# Mutating a helical minibinder against a phosphohistidine phosphatase

The target was a phosphohistidine phosphatase from a Gammaproteobacteria bacterium. Its binding site consisted mostly of loops and helices, with hydrophobic side chains lying among charged and polar ones.

Target sequence: MKILYLLRHAKSSWNDAQLEDKDRPLNDRGVSDIPIMAARLRKNSSIEGIISSTALRACTTAKLIAEGIGFPVESVNLDPTIYLSGPLKLLEIVRNLDDRLEKVMLVCHNPTITEFANCLSGANIDNVPTCGLVKIKLDTNSWGHAEFGKGTLLDFDYPKKEP

Starting binder, 69 residues: MSPKENLIDRIEDLGHLERVLAHLIRELKEAVEEGKVIDAKNIAKEYDKVYEMYLRLEAVIIEKYKALQ

Here is the predicted structure of the unmutated complex.
Amino acid sequence: MKILYLLRHAKSSWNDAQLEDKDRPLNDRGVSDIPIMAARLRKNSSIEGIISSTALRACTTAKLIAEGIGFPVESVNLDPTIYLSGPLKLLEIVRNLDDRLEKVMLVCHNPTITEFANCLSGANIDNVPTCGLVKIKLDTNSWGHAEFGKGTLLDFDYPKKEP
Amino acid sequence: MSPKENLIDRIEDLGHLERVLAHLIRELKEAVEEGKVIDAKNIAKEYDKVYEMYLRLEAVIIEKYKALQ
Repeated sequence: MKILYLLRHAKSSWNDAQLEDKDRPLNDRGVSDIPIMAARLRKNSSIEGIISSTALRACTTAKLIAEGIGFPVESVNLDPTIYLSGPLKLLEIVRNLDDRLEKVMLVCHNPTITEFANCLSGANIDNVPTCGLVKIKLDTNSWGHAEFGKGTLLDFDYPKKEP
Repeated sequence: MSPKENLIDRIEDLGHLERVLAHLIRELKEAVEEGKVIDAKNIAKEYDKVYEMYLRLEAVIIEKYKALQ
């Protein structure tokens, strides 16, 4: 069984116009949303791998999630190709995942995360908000056989969603 | 999220892409000025990819804005 967790990074700050996009940090709301989602993940999942974009807002989100769910922060993998990638690159990354792992999280960006979630699962998600989480079961026992349209949406959650 | 909140979120994403495009133009200019032809070609390819993302997102924003009217 292969379950993919797609997490959009938490909300970032626009306060410093001099920063390049890759270097923009989380804002206060972004920081406060992360414990909410970590608590939900800790309750219902046992994530075995985390791969994140190298953009500061993404890797900060990934590390704080890791802390909140008890995943070793030093085991968070950073992949610069996730930043500004399209759905095909994310599929390539998924296809190269270690088959010993069953539950893997990617921390990535919009609009690609919404597009990829829909392409992979056949869902009709309108928008994955910041700190939004999409859980997809793949129709395969091997990451290398991942294919658009061959997944099932299991859950779509986000900080302000009511139980 | 409300339709309005989702629209604002997408506009912020467009802002991310605008900053990336501005960065790539600066990098392209430097590569051209330094005669780094291979680097310039690669930067232009990256610009095209990001610009296509920008246009798709812009089209979605316009569509969703019209739906709110």

All structures and binding effects described here were computed, not measured.

In the starting model, the binder's first helix ran from target D126 and N127, past target R8 and N110, to target W14, E20 and D21. Its second helix met target L84, P111 and E115. Each mutant of the binder was made from, and compared with, the best design so far, called the reference.

Mutant 1. The predicted outcome for E12W and D13Y, against the starting design, was a loss. The two acids had formed salt bridges with target K11 and R8, which aromatic rings cannot replace. The binder adopted a different pose, with W12 against target P87 and L88 and Y13 hydrogen-bonded to the backbone of target L84.

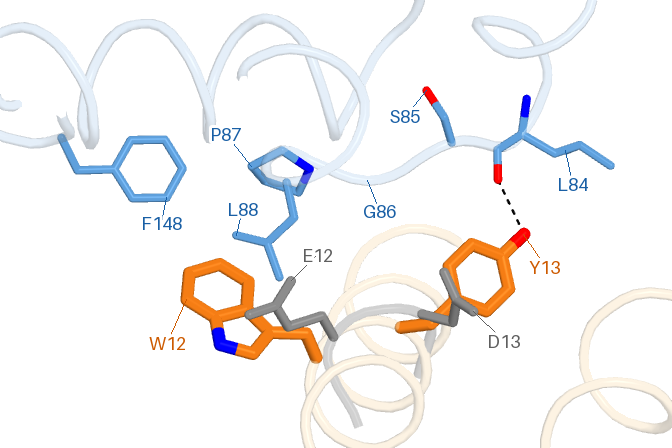
D13Y and E12W near target L84, P87 and L88, with the old binder laid onto the new pose, old side chains gray, new ones orange and target residues blue. The close-ups each come from a single predicted structure, whose polar contacts are dashed; a bond that most other predictions lack is treated as absent in the text.

Mutant 2. Predicted affinity following E12Q, D13T and M53Y turned out far lower. The same two acids were removed, along with a methionine that had rested on target L84 and P111. The binder could not be placed reliably, so the damage could not be traced to one mutation.

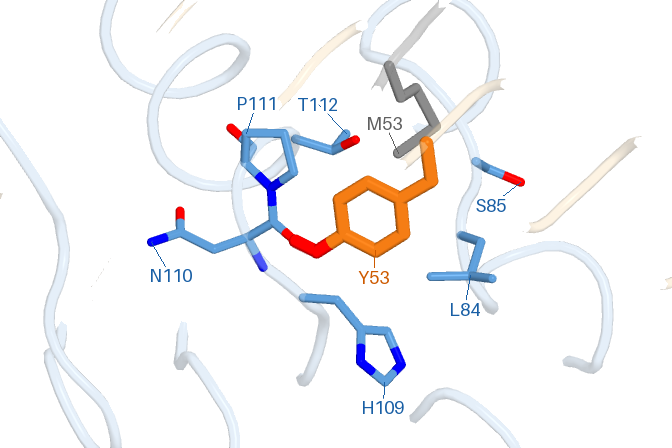
M53Y beside target L84, N110 and P111.

Mutant 3. What D13Q and E46D produced was tighter predicted binding, and both were carried forward. Q13 gave up the salt bridge to target R8 but lay against target N110 and hydrogen-bonded to its backbone. Binder position 46 lost a glancing contact with target L84. An amide, able to donate as well as accept hydrogen bonds, may suit this loop, although D13Q was not tested alone.

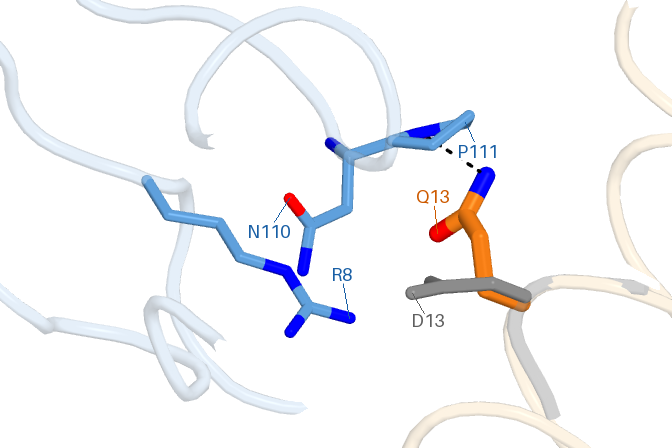
D13Q with target R8, N110 and P111.

Mutant 4. For D9T, R10Y and M53Q, the computed outcome was a large loss. Binder D9 and R10 had paired with target R8 and D126, while M53 had covered target P111. No dependable pose emerged, plausibly because two complementary charges and a hydrophobic contact were altered at once.

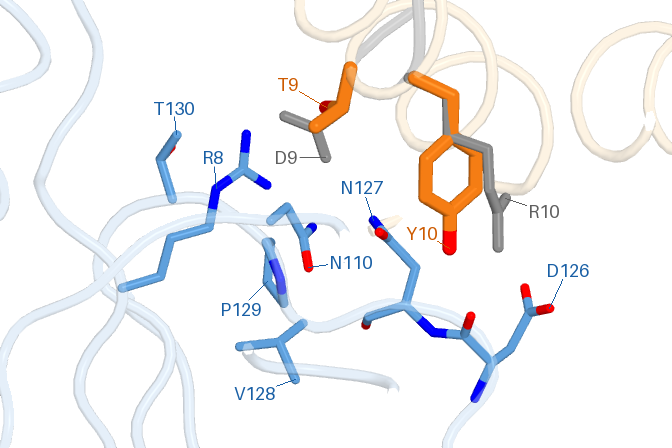
D9T and R10Y laid onto the earlier pose, near target R8, D126 and N127.

Mutant 5. Modelled affinity after N6I and R56E was lower. I6 still touched target N127 but could not keep the asparagine's hydrogen bond. R56E removed the salt bridge to target E115, which an acid would be expected to repel, and binder K64 also lost its pairing with target D126.

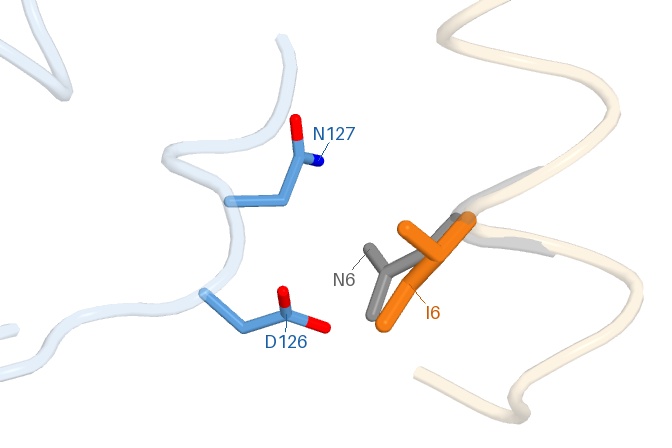
N6I beside target D126 and N127.

Mutant 6. Q13D and V50I produced weaker predicted binding. D13 recovered its salt bridge to target R8, but binder R10 lost its own to target D126, and the larger I50 only grazed target L84, where valine had packed. Restoring one ion pair apparently did not offset the other changes.

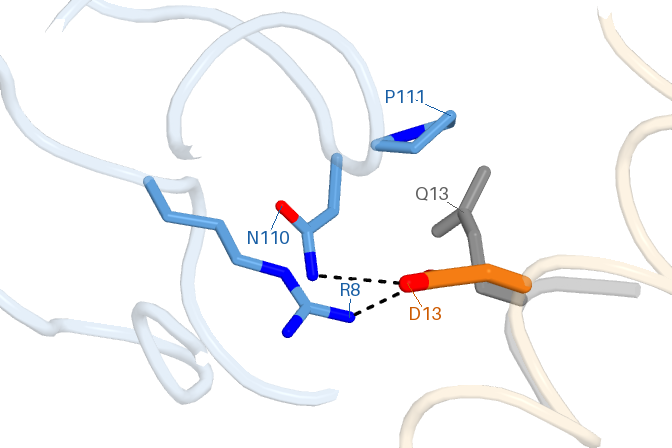
Q13D with target R8, N110 and P111.

Mutant 7. The predicted result of V20M and M53L was a loss. M20 kept contact with target D21 but left target L84, which L53 now reached in addition to target P111. Hydrogen bonds also changed partners, binder N6 moving from target N127 to D126 and binder H16 from target D21 to W14. Even conservative mutations could thus rearrange distant contacts.

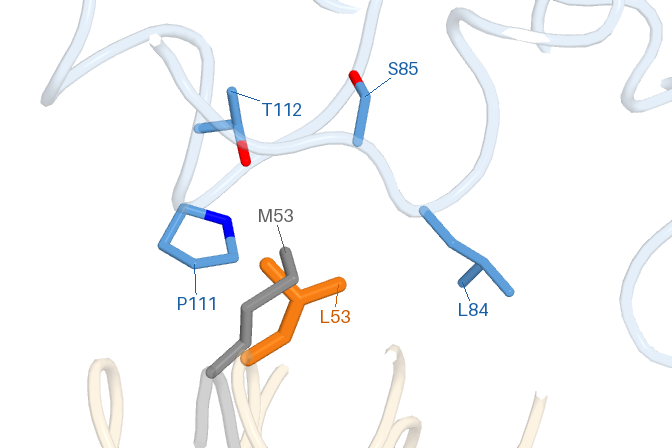
M53L near target L84 and P111.

Mutant 8. Computed affinity following R10L and H23F was far lower. R10 had held target D126 through a salt bridge and a backbone hydrogen bond, whereas leucine merely brushed target N127. F23 lost the histidine's hydrogen bond to target E20, and binder H16 no longer packed against target D21 and R57. Hydrophobic groups were probably poor substitutes beside these acids.

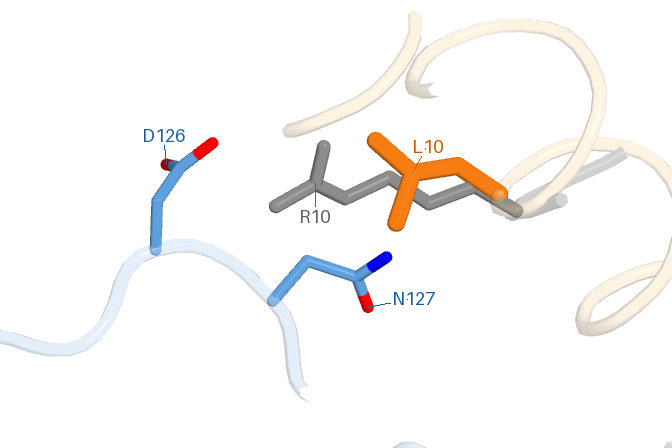
R10L beside target D126 and N127.

Mutant 9. E5Y and V20R gave much weaker predicted binding. E5 had paired with target K160, and V20 had nestled against target D21 and L84. A long, charged arginine may not fit the valine's space, but the pose was too uncertain to confirm this.

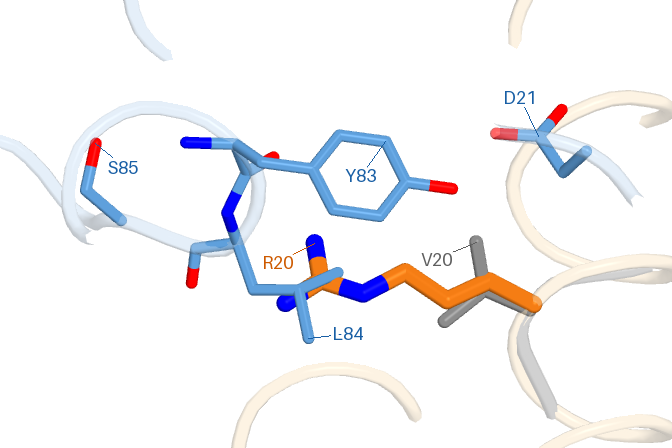
V20R laid onto the earlier pose, near target D21, Y83 and L84.

Mutant 10. The modelled outcome for E27Q and K49F was a gain, and this mutant became the reference. Binder position 27 made no lasting contact before or after. K49 had scarcely reached target L84, whereas F49 lay against target S85 and G86. A flat ring can pack closely on such small residues, making K49F the likelier contributor, though it was not isolated.

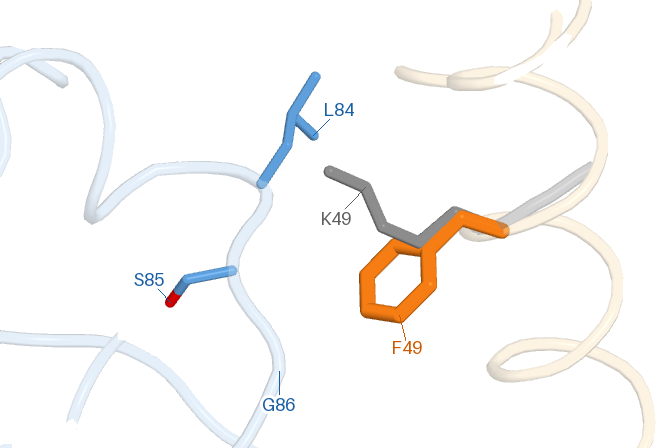
K49F with target L84, S85 and G86.

Mutant 11. Predicted affinity after N6Q and F49K turned out far lower. Restoring lysine removed the packing on target S85 and G86, and the longer Q6 lost the hydrogen bond to target N127. Binder R56 regained a salt bridge to target E115, evidently without compensating. The result was consistent with a useful role for F49.

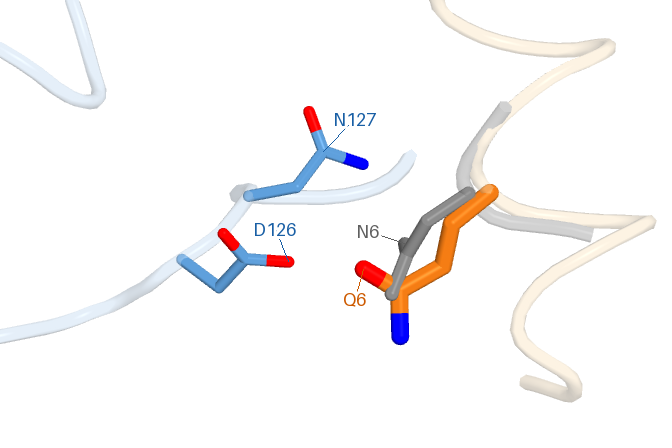
N6Q beside target D126 and N127.

Mutant 12. What M1V, E12M and M53Y produced was much weaker computed binding. V1 left target P129, and M12 stayed against target W14 but lost the hydrogen bond to it and the salt bridge to target K11. In a shifted pose, Y53 hydrogen-bonded to the backbone of target P111 and binder H16 reached target Y83, while binder N6 and D9 lost hydrogen bonds to target N127. The new contacts seemingly counted for less than the old.

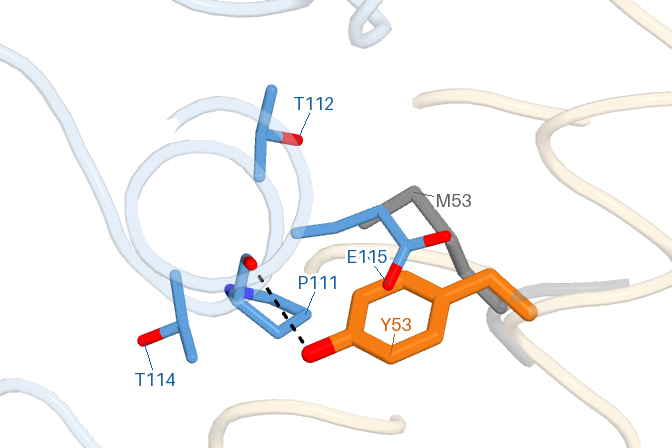
M53Y near target P111 and E115, with the old binder laid onto the new pose.

Mutant 13. The predicted outcome for I25L and D39E was a wash, and the reference was retained. Neither position made steady contact with the target in either form, and both mutations preserved the character of the side chain.

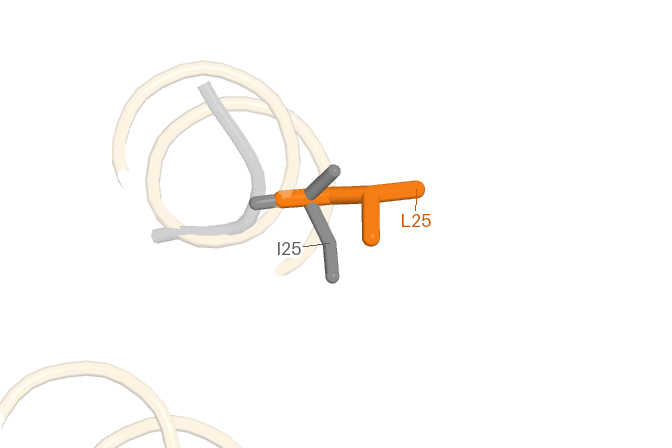
I25L, with no target residue close enough to be drawn.

Mutant 14. Modelled affinity following G15E, H23F and I25L was essentially unchanged, and none was kept. F23 exchanged a hydrogen bond to target E20 for packing on target L84, while position 15 still only skimmed target W14 and L25 stayed clear. The pose shifted, bringing binder H16 to target Y83 and taking binder N6 off target N127. Since H23F was tolerated here, R10L became the stronger suspect in mutant 8.

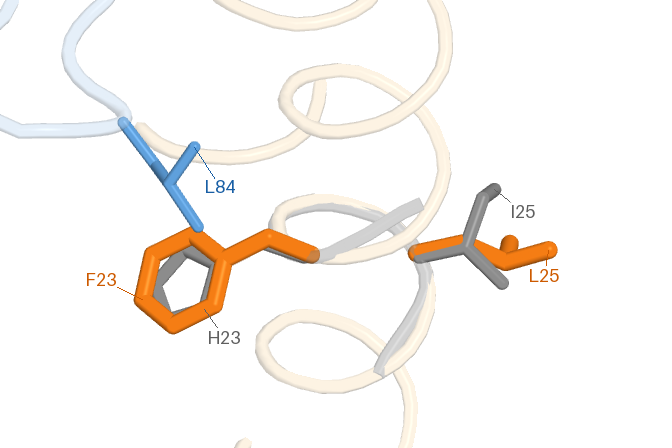
H23F and I25L with target L84, the old binder laid onto the new pose.

Mutant 15. D9Y and M53F led to much weaker predicted binding. Tyrosine removed the carboxylate that had engaged target R8 and N127, and phenylalanine replaced the flexible methionine on target P111 with a rigid ring. As in mutant 4, which also changed both positions, no trustworthy pose was found.

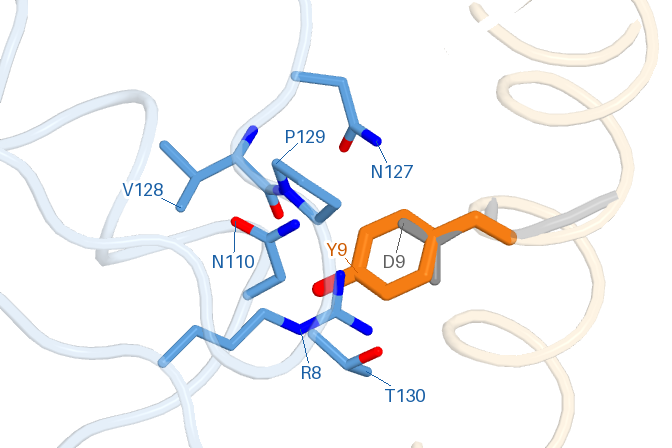
D9Y laid onto the earlier pose, near target R8, N110 and N127.

Mutant 16. The computed outcome for K4E, G15E and A59E was a large gain, and all three entered the reference. Positions 4 and 59 remained out of steady contact, and position 15 still only grazed target W14. The pose shifted so that binder Q13 met target P111 and binder H16 hydrogen-bonded to the backbone of target Y83, while binder M1 and N6 left target P129 and N127. Mutants 12 and 14 had shifted similarly without benefit, so these contacts did not explain the gain. The added negative charge may have contributed.

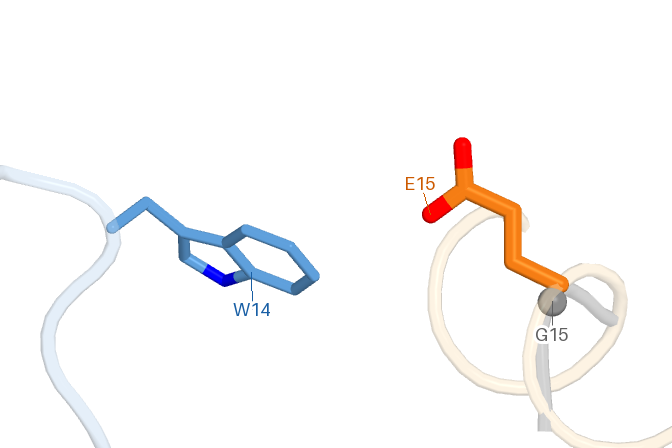
G15E beside target W14, with the old binder laid onto the new pose.

Mutant 17. Predicted affinity after E12Q, Q13D and R19K was about the same, so the reference stood. Q12 lost a hydrogen bond to target W14, and K19 a salt bridge to target D21, though both stayed in contact. As in mutant 6, D13 gained a salt bridge to target R8 while binder R10 lost one to target D126, suggesting that the two pairings competed in these designs.

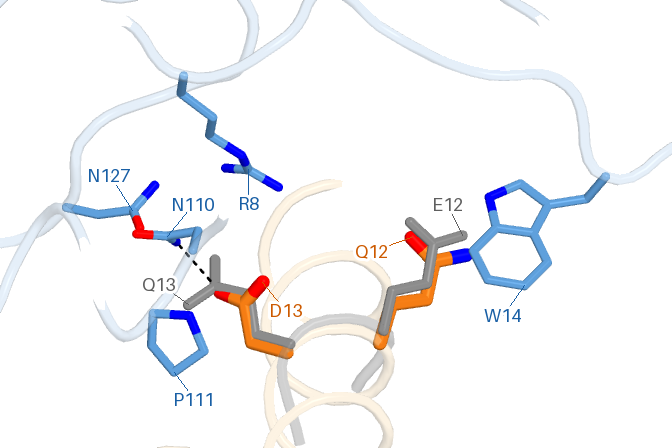
Q13D and E12Q with target R8, W14, N110 and N127.

Mutant 18. Q13K, R19K and H23R produced far weaker modelled binding. Q13 had fitted among target N110, P111 and N127, and H23 had leaned on target L84. R19K had been tolerated in mutant 17, which pointed to the new positive charges, one near target R8 and one near a leucine. Without a reliable pose, this remained conjecture.

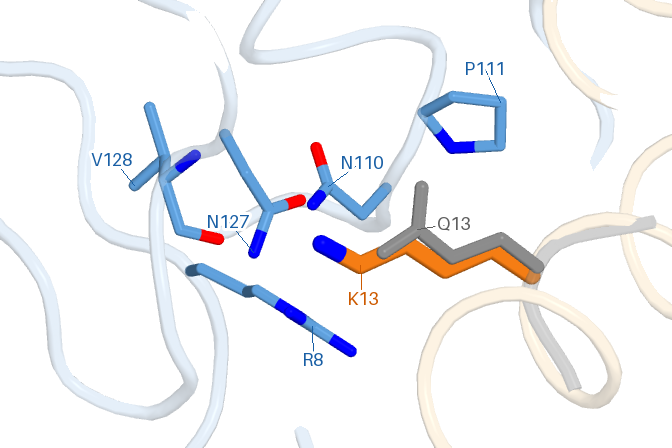
Q13K laid onto the earlier pose, near target R8, N110 and P111.

Mutant 19. The predicted outcome for R10N and R56E was a large loss. Both positions lost steady contact, giving up salt bridges to target D126 and E115. New hydrogen bonds from binder Q13 to target N110 and from binder D46 to the backbone of target G86 apparently could not make up the difference.

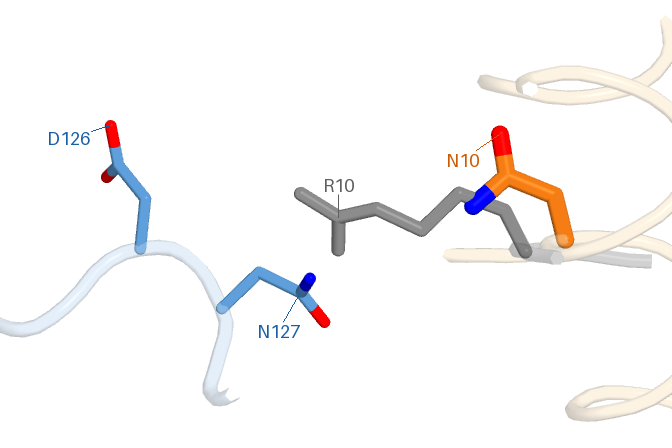
R10N beside target D126 and N127.

The best design was mutant 16, which carried K4E, D13Q, G15E, E27Q, E46D, K49F and A59E. It was predicted to bind far better than the starting design, and its interface was modelled with confidence.

Final sequence: MSPEENLIDRIEQLEHLERVLAHLIRQLKEAVEEGKVIDAKNIAKDYDFVYEMYLRLEEVIIEKYKALQ

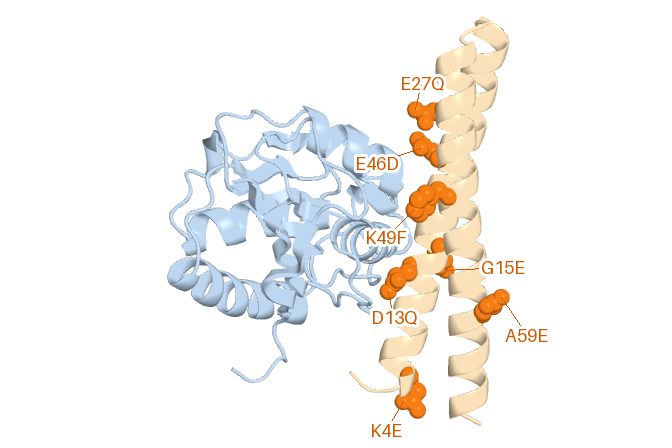
The final complex, with the target pale blue, the binder pale orange and side chains that differ from the start as orange spheres.

Against this target, the predictions favored a hydrophobic patch bordered by matched charges. On the binder, the patch comprised an aromatic F49 against target P87, L88 and F148, a flexible M53 against target P87 and P111, L17 on target P111, and a compact V20 on target L84. The charges were an acid at binder position 9 for target R8, and arginines at positions 10, 19 and 56 for target D126, D21 and E115. Binder E12, Q13 and H16 supplied hydrogen bonds to target W14, N127 and the Y83 backbone. Glutamates at binder positions 4, 15 and 59 were favored as a group, despite making little contact.

The predictions disfavored every mutant that replaced binder N6, D9, R10, V20, F49, M53 or R56, and those that put tyrosine, threonine or lysine at position 13. Because these mutations always came with others, the warning was strongest where losses recurred and the contacts suggested a reason: removing the charges at binder positions 9, 10 and 56, or replacing the methionine at 53.